# Mutations in a minibinder against primosomal replication protein N

The target was primosomal replication protein N from Betaproteobacteria.

Target sequence: MDTNRLTLTGVVAELEALRYTPAGVPLVGLRIRHESQQIEAGAARRVNVEMAAVAIGEMAQRISALPSGSRISVEGFLARKSQQSYQIVLHICSLKTV

Starting binder sequence: SRDEELLEIMERLLREIEEEYERYRETGDAEGFFRRLFEKFRKLLERVKNDPELADYLLEDFDAETPEEFLRKKREILRRMREKVRRRLQ

The two are predicted to dock like this:
Amino acid sequence: MDTNRLTLTGVVAELEALRYTPAGVPLVGLRIRHESQQIEAGAARRVNVEMAAVAIGEMAQRISALPSGSRISVEGFLARKSQQSYQIVLHICSLKTV
Amino acid sequence: SRDEELLEIMERLLREIEEEYERYRETGDAEGFFRRLFEKFRKLLERVKNDPELADYLLEDFDAETPEEFLRKKREILRRMREKVRRRLQ
Repeated sequence: MDTNRLTLTGVVAELEALRYTPAGVPLVGLRIRHESQQIEAGAARRVNVEMAAVAIGEMAQRISALPSGSRISVEGFLARKSQQSYQIVLHICSLKTV
Repeated sequence: SRDEELLEIMERLLREIEEEYERYRETGDAEGFFRRLFEKFRKLLERVKNDPELADYLLEDFDAETPEEFLRKKREILRRMREKVRRRLQ
């Protein structure tokens, strides 16, 4: 069984307006700014990244209500933004404010 | 078959969205047009929610500002879904 799960902690850097999928399911896009230090090949590496993310349904409503600059921990899966795009985004399935 | 039933539903929806647009043209009621089309597509999602090849079309990002753009994009989505089902039947 293949797995596809990503966890990420960061600050909501950009939060788009709530909109809807073709079926009328709520959808929101956001960017999560993450900063950390990681060990890679035995060396410390400073990591600064902005991750594009999307949420649909009840999660979209929860995310759209977040205060500006909220610090969050999310879990989800990676997938293309759409079938017509090569951009990879995080599809958020769970959310904690930290 | 389920796929044959889905083709019939998609053919009916293609006709219905055109009829809803003509209703909008006659009444000027854009909000009602958007609402009724969303409801039709919501019902379609309920039928295909366990079929990821088809559900994906209904859960992607969607942006339309005018009734004409809304219709065009909904029509294209239904046509792509119909083609996917037709290919599965072969």

All structures and outcomes below were computational predictions, not laboratory measurements.

## F38->L/D61->L

Binder F38, in helix 2, lay against target Y20, P22 and G24, while the binder's loop residue D61 formed a salt bridge with target R19 and touched L27. As a result of F38->L/D61->L, predicted affinity fell sharply. No reliable complex emerged. Leucine cannot pair with arginine, so the missing charge was a plausible cause, as was the missing ring.

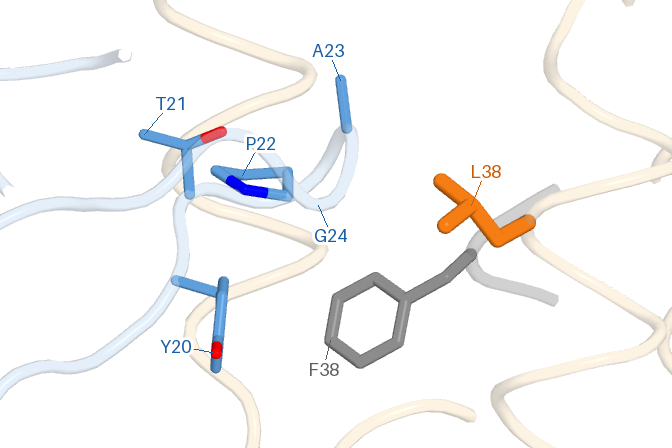
F38->L overlaid on the parent's pose near target Y20 to G24, with the old side chain gray, the new one orange and target residues blue. Dashes in these pictures mark polar contacts in a single prediction; the discussion ignores those that don't recur across predictions.

## D61->Q/I77->L

Alongside the salt-bridging D61, this variant altered binder I77, which met target P22 from helix 4. Introducing D61->Q/I77->L greatly decreased modelled affinity. The binder's placement became uncertain. Glutamine is polar but neutral, suggesting that polarity could not replace the charge facing target R19, although I77->L may have contributed.

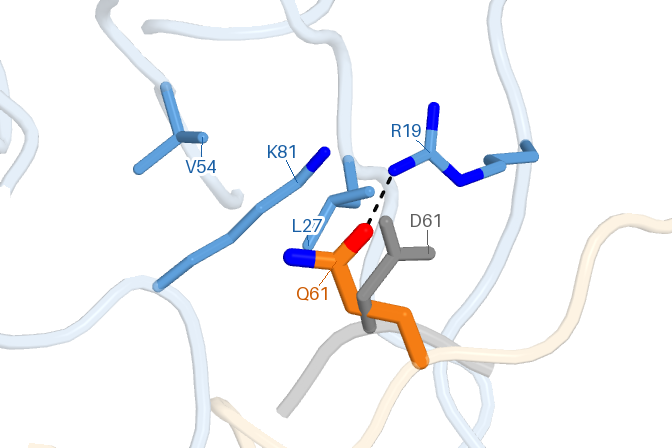
D61->Q near target R19, L27, V54 and K81.

## D56->I/L59->F

In binder helix 3, D56 grazed target Q83 and L59 rested against target V25. Put simply, D56->I/L59->F was predicted to make the binder stick much less tightly. No dependable pose was found. A rigid ring may have fitted poorly beside the target's valine, but the two mutations were not separated.

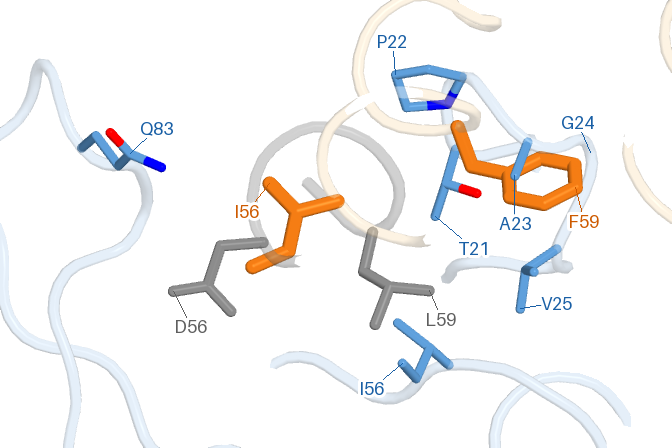
D56->I/L59->F overlaid on the parent's pose near target T21 to V25, I56 and Q83.

## R42->I/L59->Q

Binder R42, in helix 2, hydrogen-bonded to the backbone of target A23 and G24, and binder L59 covered target V25. For R42->I/L59->Q, computed binding was far lower. The interface could not be modelled reliably. Isoleucine cannot donate side-chain hydrogen bonds, and glutamine probably made a poor partner for the nonpolar valine.

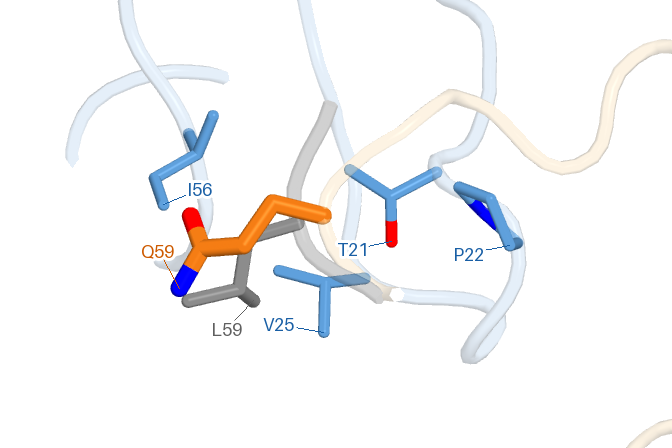
L59->Q overlaid on the parent's pose near target T21, P22, V25 and I56.

## F41->V/L59->H

Binder F41 reached target P22 from helix 2, while binder L59 adjoined target V25. When assessed against the target, the F41->V/L59->H variant was predicted to bind far more weakly than the parent sequence. Its position was unresolved. Valine may have fallen short of the proline, and histidine lacks leucine's nonpolar shape.

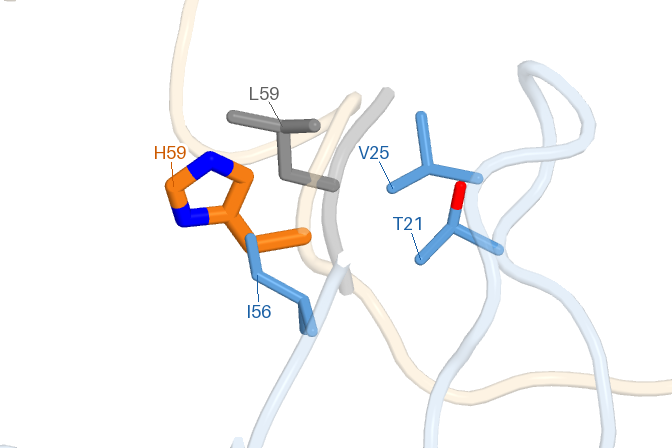
L59->H overlaid on the parent's pose near target T21, V25 and I56.

## L45->F/L59->Y

Binder L45, in helix 2, and L59 contacted target A23 and V25, respectively. With L45->F/L59->Y, expected affinity dropped steeply. No credible arrangement appeared. Both rings may have crowded these small target residues. Aromatic and polar replacements for L59 had now fared alike, suggesting a preference for leucine, though each came with another mutation.

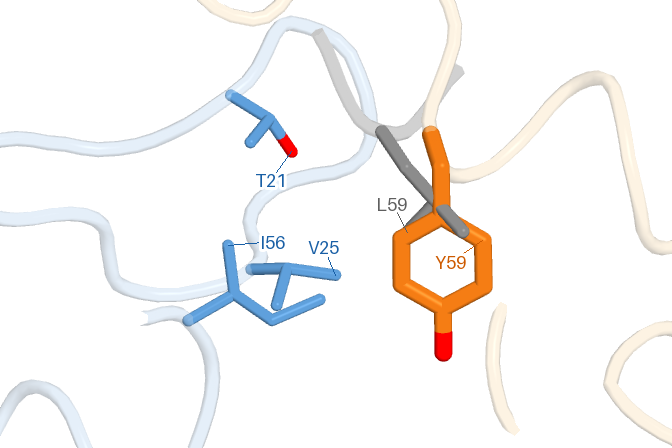
L59->Y near target T21, V25 and I56.

## R2->E/F38->A

Binder R2, in helix 1, made no lasting target contact, whereas binder F38 spanned target Y20, P22 and G24. Introducing R2->E/F38->A decreased predicted affinity. The pose was again uncertain. Trimming the ring to a methyl group seemed a likelier cause than the charge reversal outside the interface.

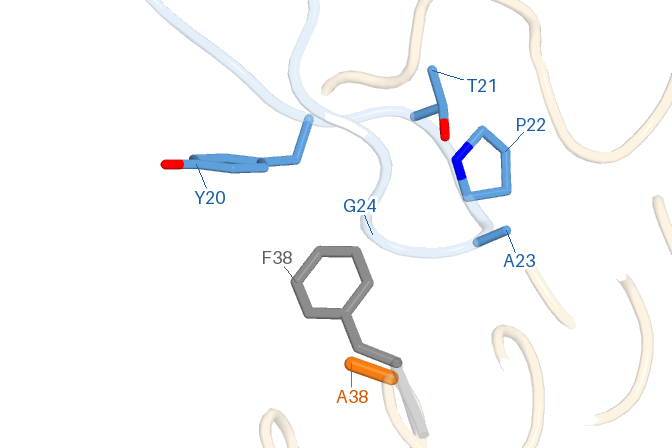
F38->A near target Y20 to G24.

## F34->I/K74->Q

Binder F34, in helix 2, had no persistent target contact. Binder K74, in helix 4, lay against target P22 and hydrogen-bonded to its backbone. In short, F34->I/K74->Q was predicted to make the binder stick more tightly, and this variant became the parent sequence.

Binder Q74 kept both interactions, so a positive charge appeared unnecessary there, and I34 stayed off the target. Binder F41 gained contact with target A23, while binder E60 lost target S82. These shifts did not clearly explain the gain or assign it to either mutation.

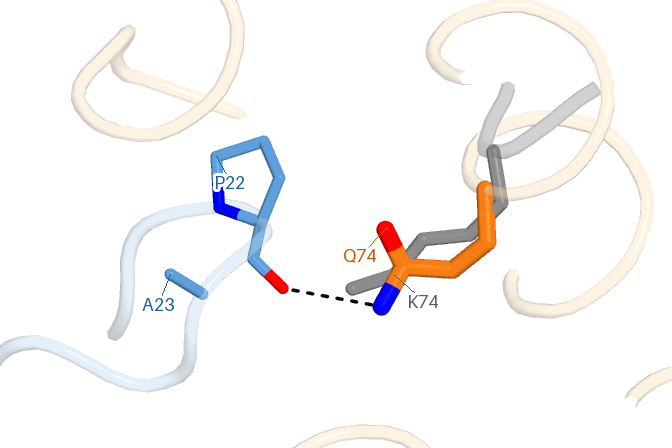
K74->Q near target P22 and A23.

## L58->M/E60->Y

The backbone of binder L58, in helix 3, hydrogen-bonded to target T21 and to the backbone of A23. The binder's loop residue E60 touched and hydrogen-bonded to target Q83. For L58->M/E60->Y, modelled binding was much lower. No trustworthy complex resulted. Methionine retains the same backbone groups, so any harm from it was probably indirect, and tyrosine may have disturbed the loop.

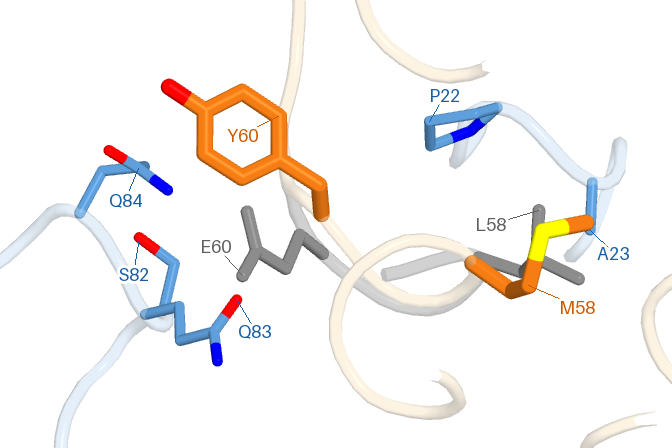
L58->M/E60->Y near target P22, A23, S82, Q83 and Q84.

## F38->L/F62->Y

Binder F38 covered target Y20, P22 and G24, and the binder's loop residue F62 covered target Y20, T21 and P22. Assessed for binding, the F38->L/F62->Y variant was predicted to be weaker than the parent sequence.

Binder L38 retained only target G24, and Y62 only P22, so neither reached Y20. Reduced coverage from position 38 or the added hydroxyl at 62 could have been responsible. Because F38->L allowed a defined pose here, D61->L looked more suspect in the first variant, although the parent sequences differed.

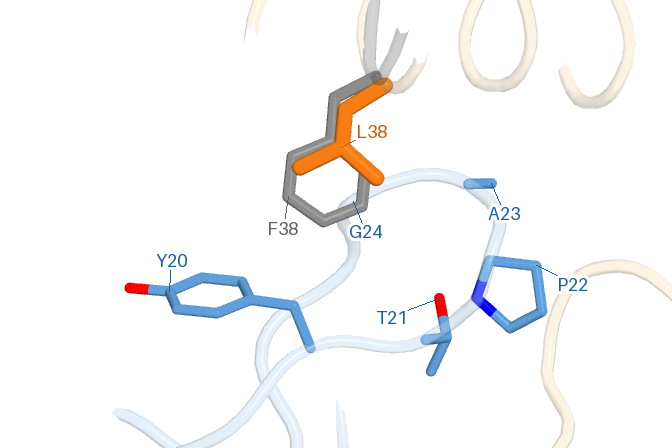
F38->L near target Y20 to G24.

## L58->A/D61->S

Binder L58 made backbone hydrogen bonds with target T21 and A23, and binder D61 engaged target R19 and L27. Following L58->A/D61->S, computed affinity declined greatly. The binder had no well-defined position. Serine removed the charge facing the arginine, and alanine may have given the hydrogen-bonding backbone too little support.

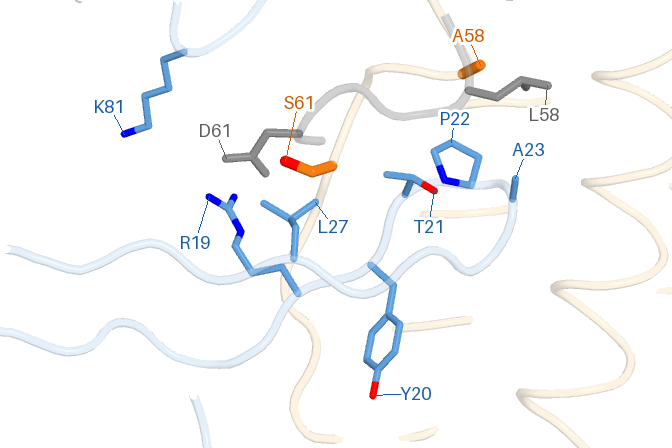
L58->A/D61->S near target R19 to A23, L27 and K81.

## F62->I/F70->M

Binder F62 lay across target Y20, T21 and P22, while binder F70, in helix 4, had no sustained target contact. Introducing F62->I/F70->M increased predicted affinity, and both mutations entered the parent sequence.

Binder I62 touched only target P22, but M70 now reached Y20. Binder F38 and I77 lost contact with target P22, and binder E60 lost its hydrogen bond to target Q83. Flexible methionine may have taken over coverage of the tyrosine, though neither mutation was tested alone. The broad reach of F62 was evidently dispensable in this setting.

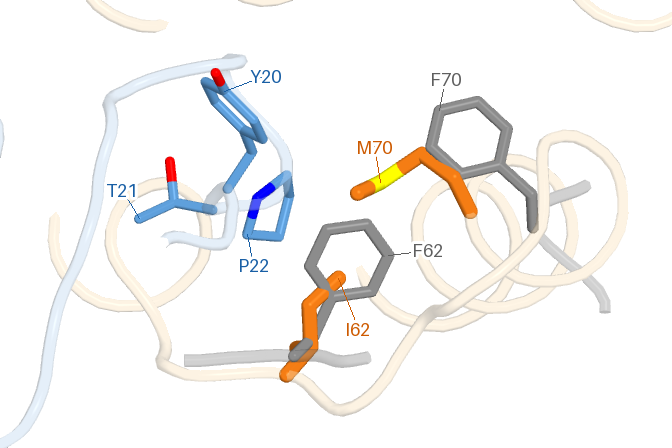
F62->I/F70->M near target Y20, T21 and P22.

## R42->Y/Y57->L

By this stage binder R42 only brushed target A23 and G24, and binder Y57, in helix 3, only brushed target P22 and Q83. Put simply, R42->Y/Y57->L was expected to make the binder stick more tightly, and both mutations were carried forward.

Binder Y42 settled against target V25, L57 remained marginal at target P22, and binder I77 regained that proline. Exchanging a loosely engaged charge for a ring beside the nonpolar valine plausibly helped, although Y57->L could have shared the credit.

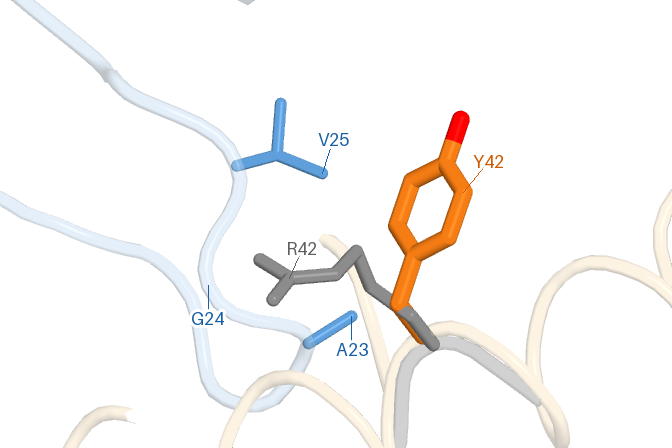
R42->Y near target A23, G24 and V25.

## F38->V/D61->N

Binder F38 now contacted target Y20 and G24, and binder D61 still engaged target R19 and L27. For F38->V/D61->N, predicted binding was far lower. No convincing pose remained. Asparagine resembles aspartate in shape but lacks its charge, which again pointed to the salt bridge. Valine also continued the pattern of losses with smaller residues at position 38.

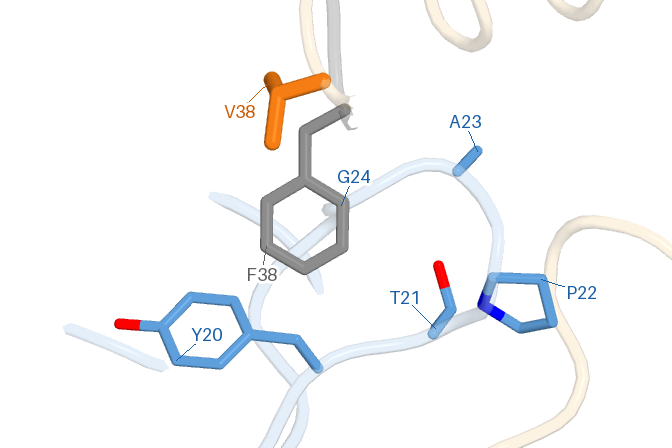
F38->V overlaid on the parent's pose near target Y20 to G24.

## L58->P/E60->F

Binder L58 retained its backbone bonds to target T21 and A23, while binder E60 only skimmed target T21 and P22. On assessment, the L58->P/E60->F variant was predicted to bind much more weakly than the parent sequence. Its contacts could not be established. Proline probably distorted the helix presenting that backbone, and phenylalanine may have added unwelcome bulk to the loop.

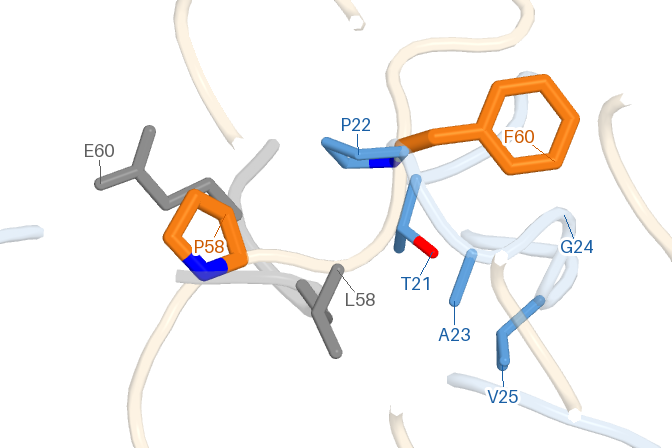
L58->P/E60->F overlaid on the parent's pose near target T21 to V25.

## L58->T/I62->W

Binder L58 was hydrogen-bonded to target T21 and A23, and binder I62 abutted target P22. As a result of L58->T/I62->W, modelled affinity decreased steeply. The complex was poorly defined. Threonine is less suited to a helix than leucine, and tryptophan may have been too large beside the proline.

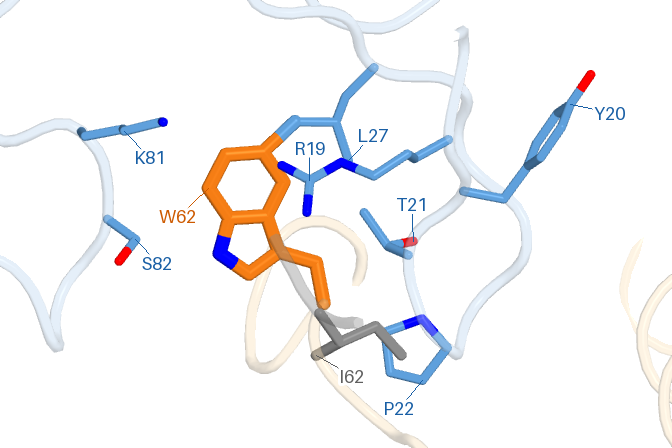
I62->W near target R19 to P22, L27, K81 and S82.

## The resulting design

The best design carried F34->I/R42->Y/Y57->L/F62->I/F70->M/K74->Q. It was predicted to bind far better than the starting binder, with a confidently modelled interface.

Final binder sequence: SRDEELLEIMERLLREIEEEYERYRETGDAEGFIRRLFEKFYKLLERVKNDPELADLLLEDIDAETPEEMLRKQREILRRMREKVRRRLQ

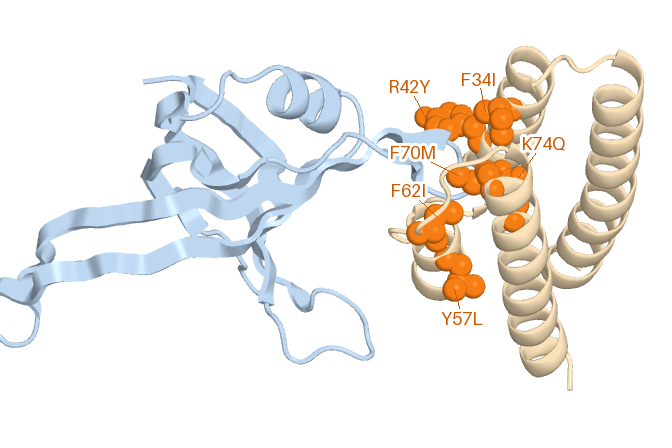
The whole final complex, with the target pale blue, the binder pale orange and side chains differing from the start as orange spheres.

## What the target wanted from a binder

The predictions favored a largely nonpolar grip around the target's P22 and A23 loop and its flanking strands. Binder F38 supplied a large ring against target Y20 and G24. Binder I62 and I77 offered aliphatic surfaces to target P22, as L45 did to A23, while binder L59 and aromatic Y42 covered target V25. Binder M70 reached target Y20 when introduced, but was not among the final design's established contacts.

Polar interactions completed the favored interface: acidic binder D61 facing target R19, neutral binder Q74 bonding to the backbone of target P22, and the backbone of binder L58 bonding to target T21 and A23.

The predictions argued against neutralizing binder D61, shrinking F38, replacing L58, or putting polar or aromatic residues at position 59. Aromatics at binder position 60, and tyrosine or tryptophan at 62, also accompanied losses. Because all mutations came in pairs, these preferences remained inferences, best supported where different replacements gave the same result.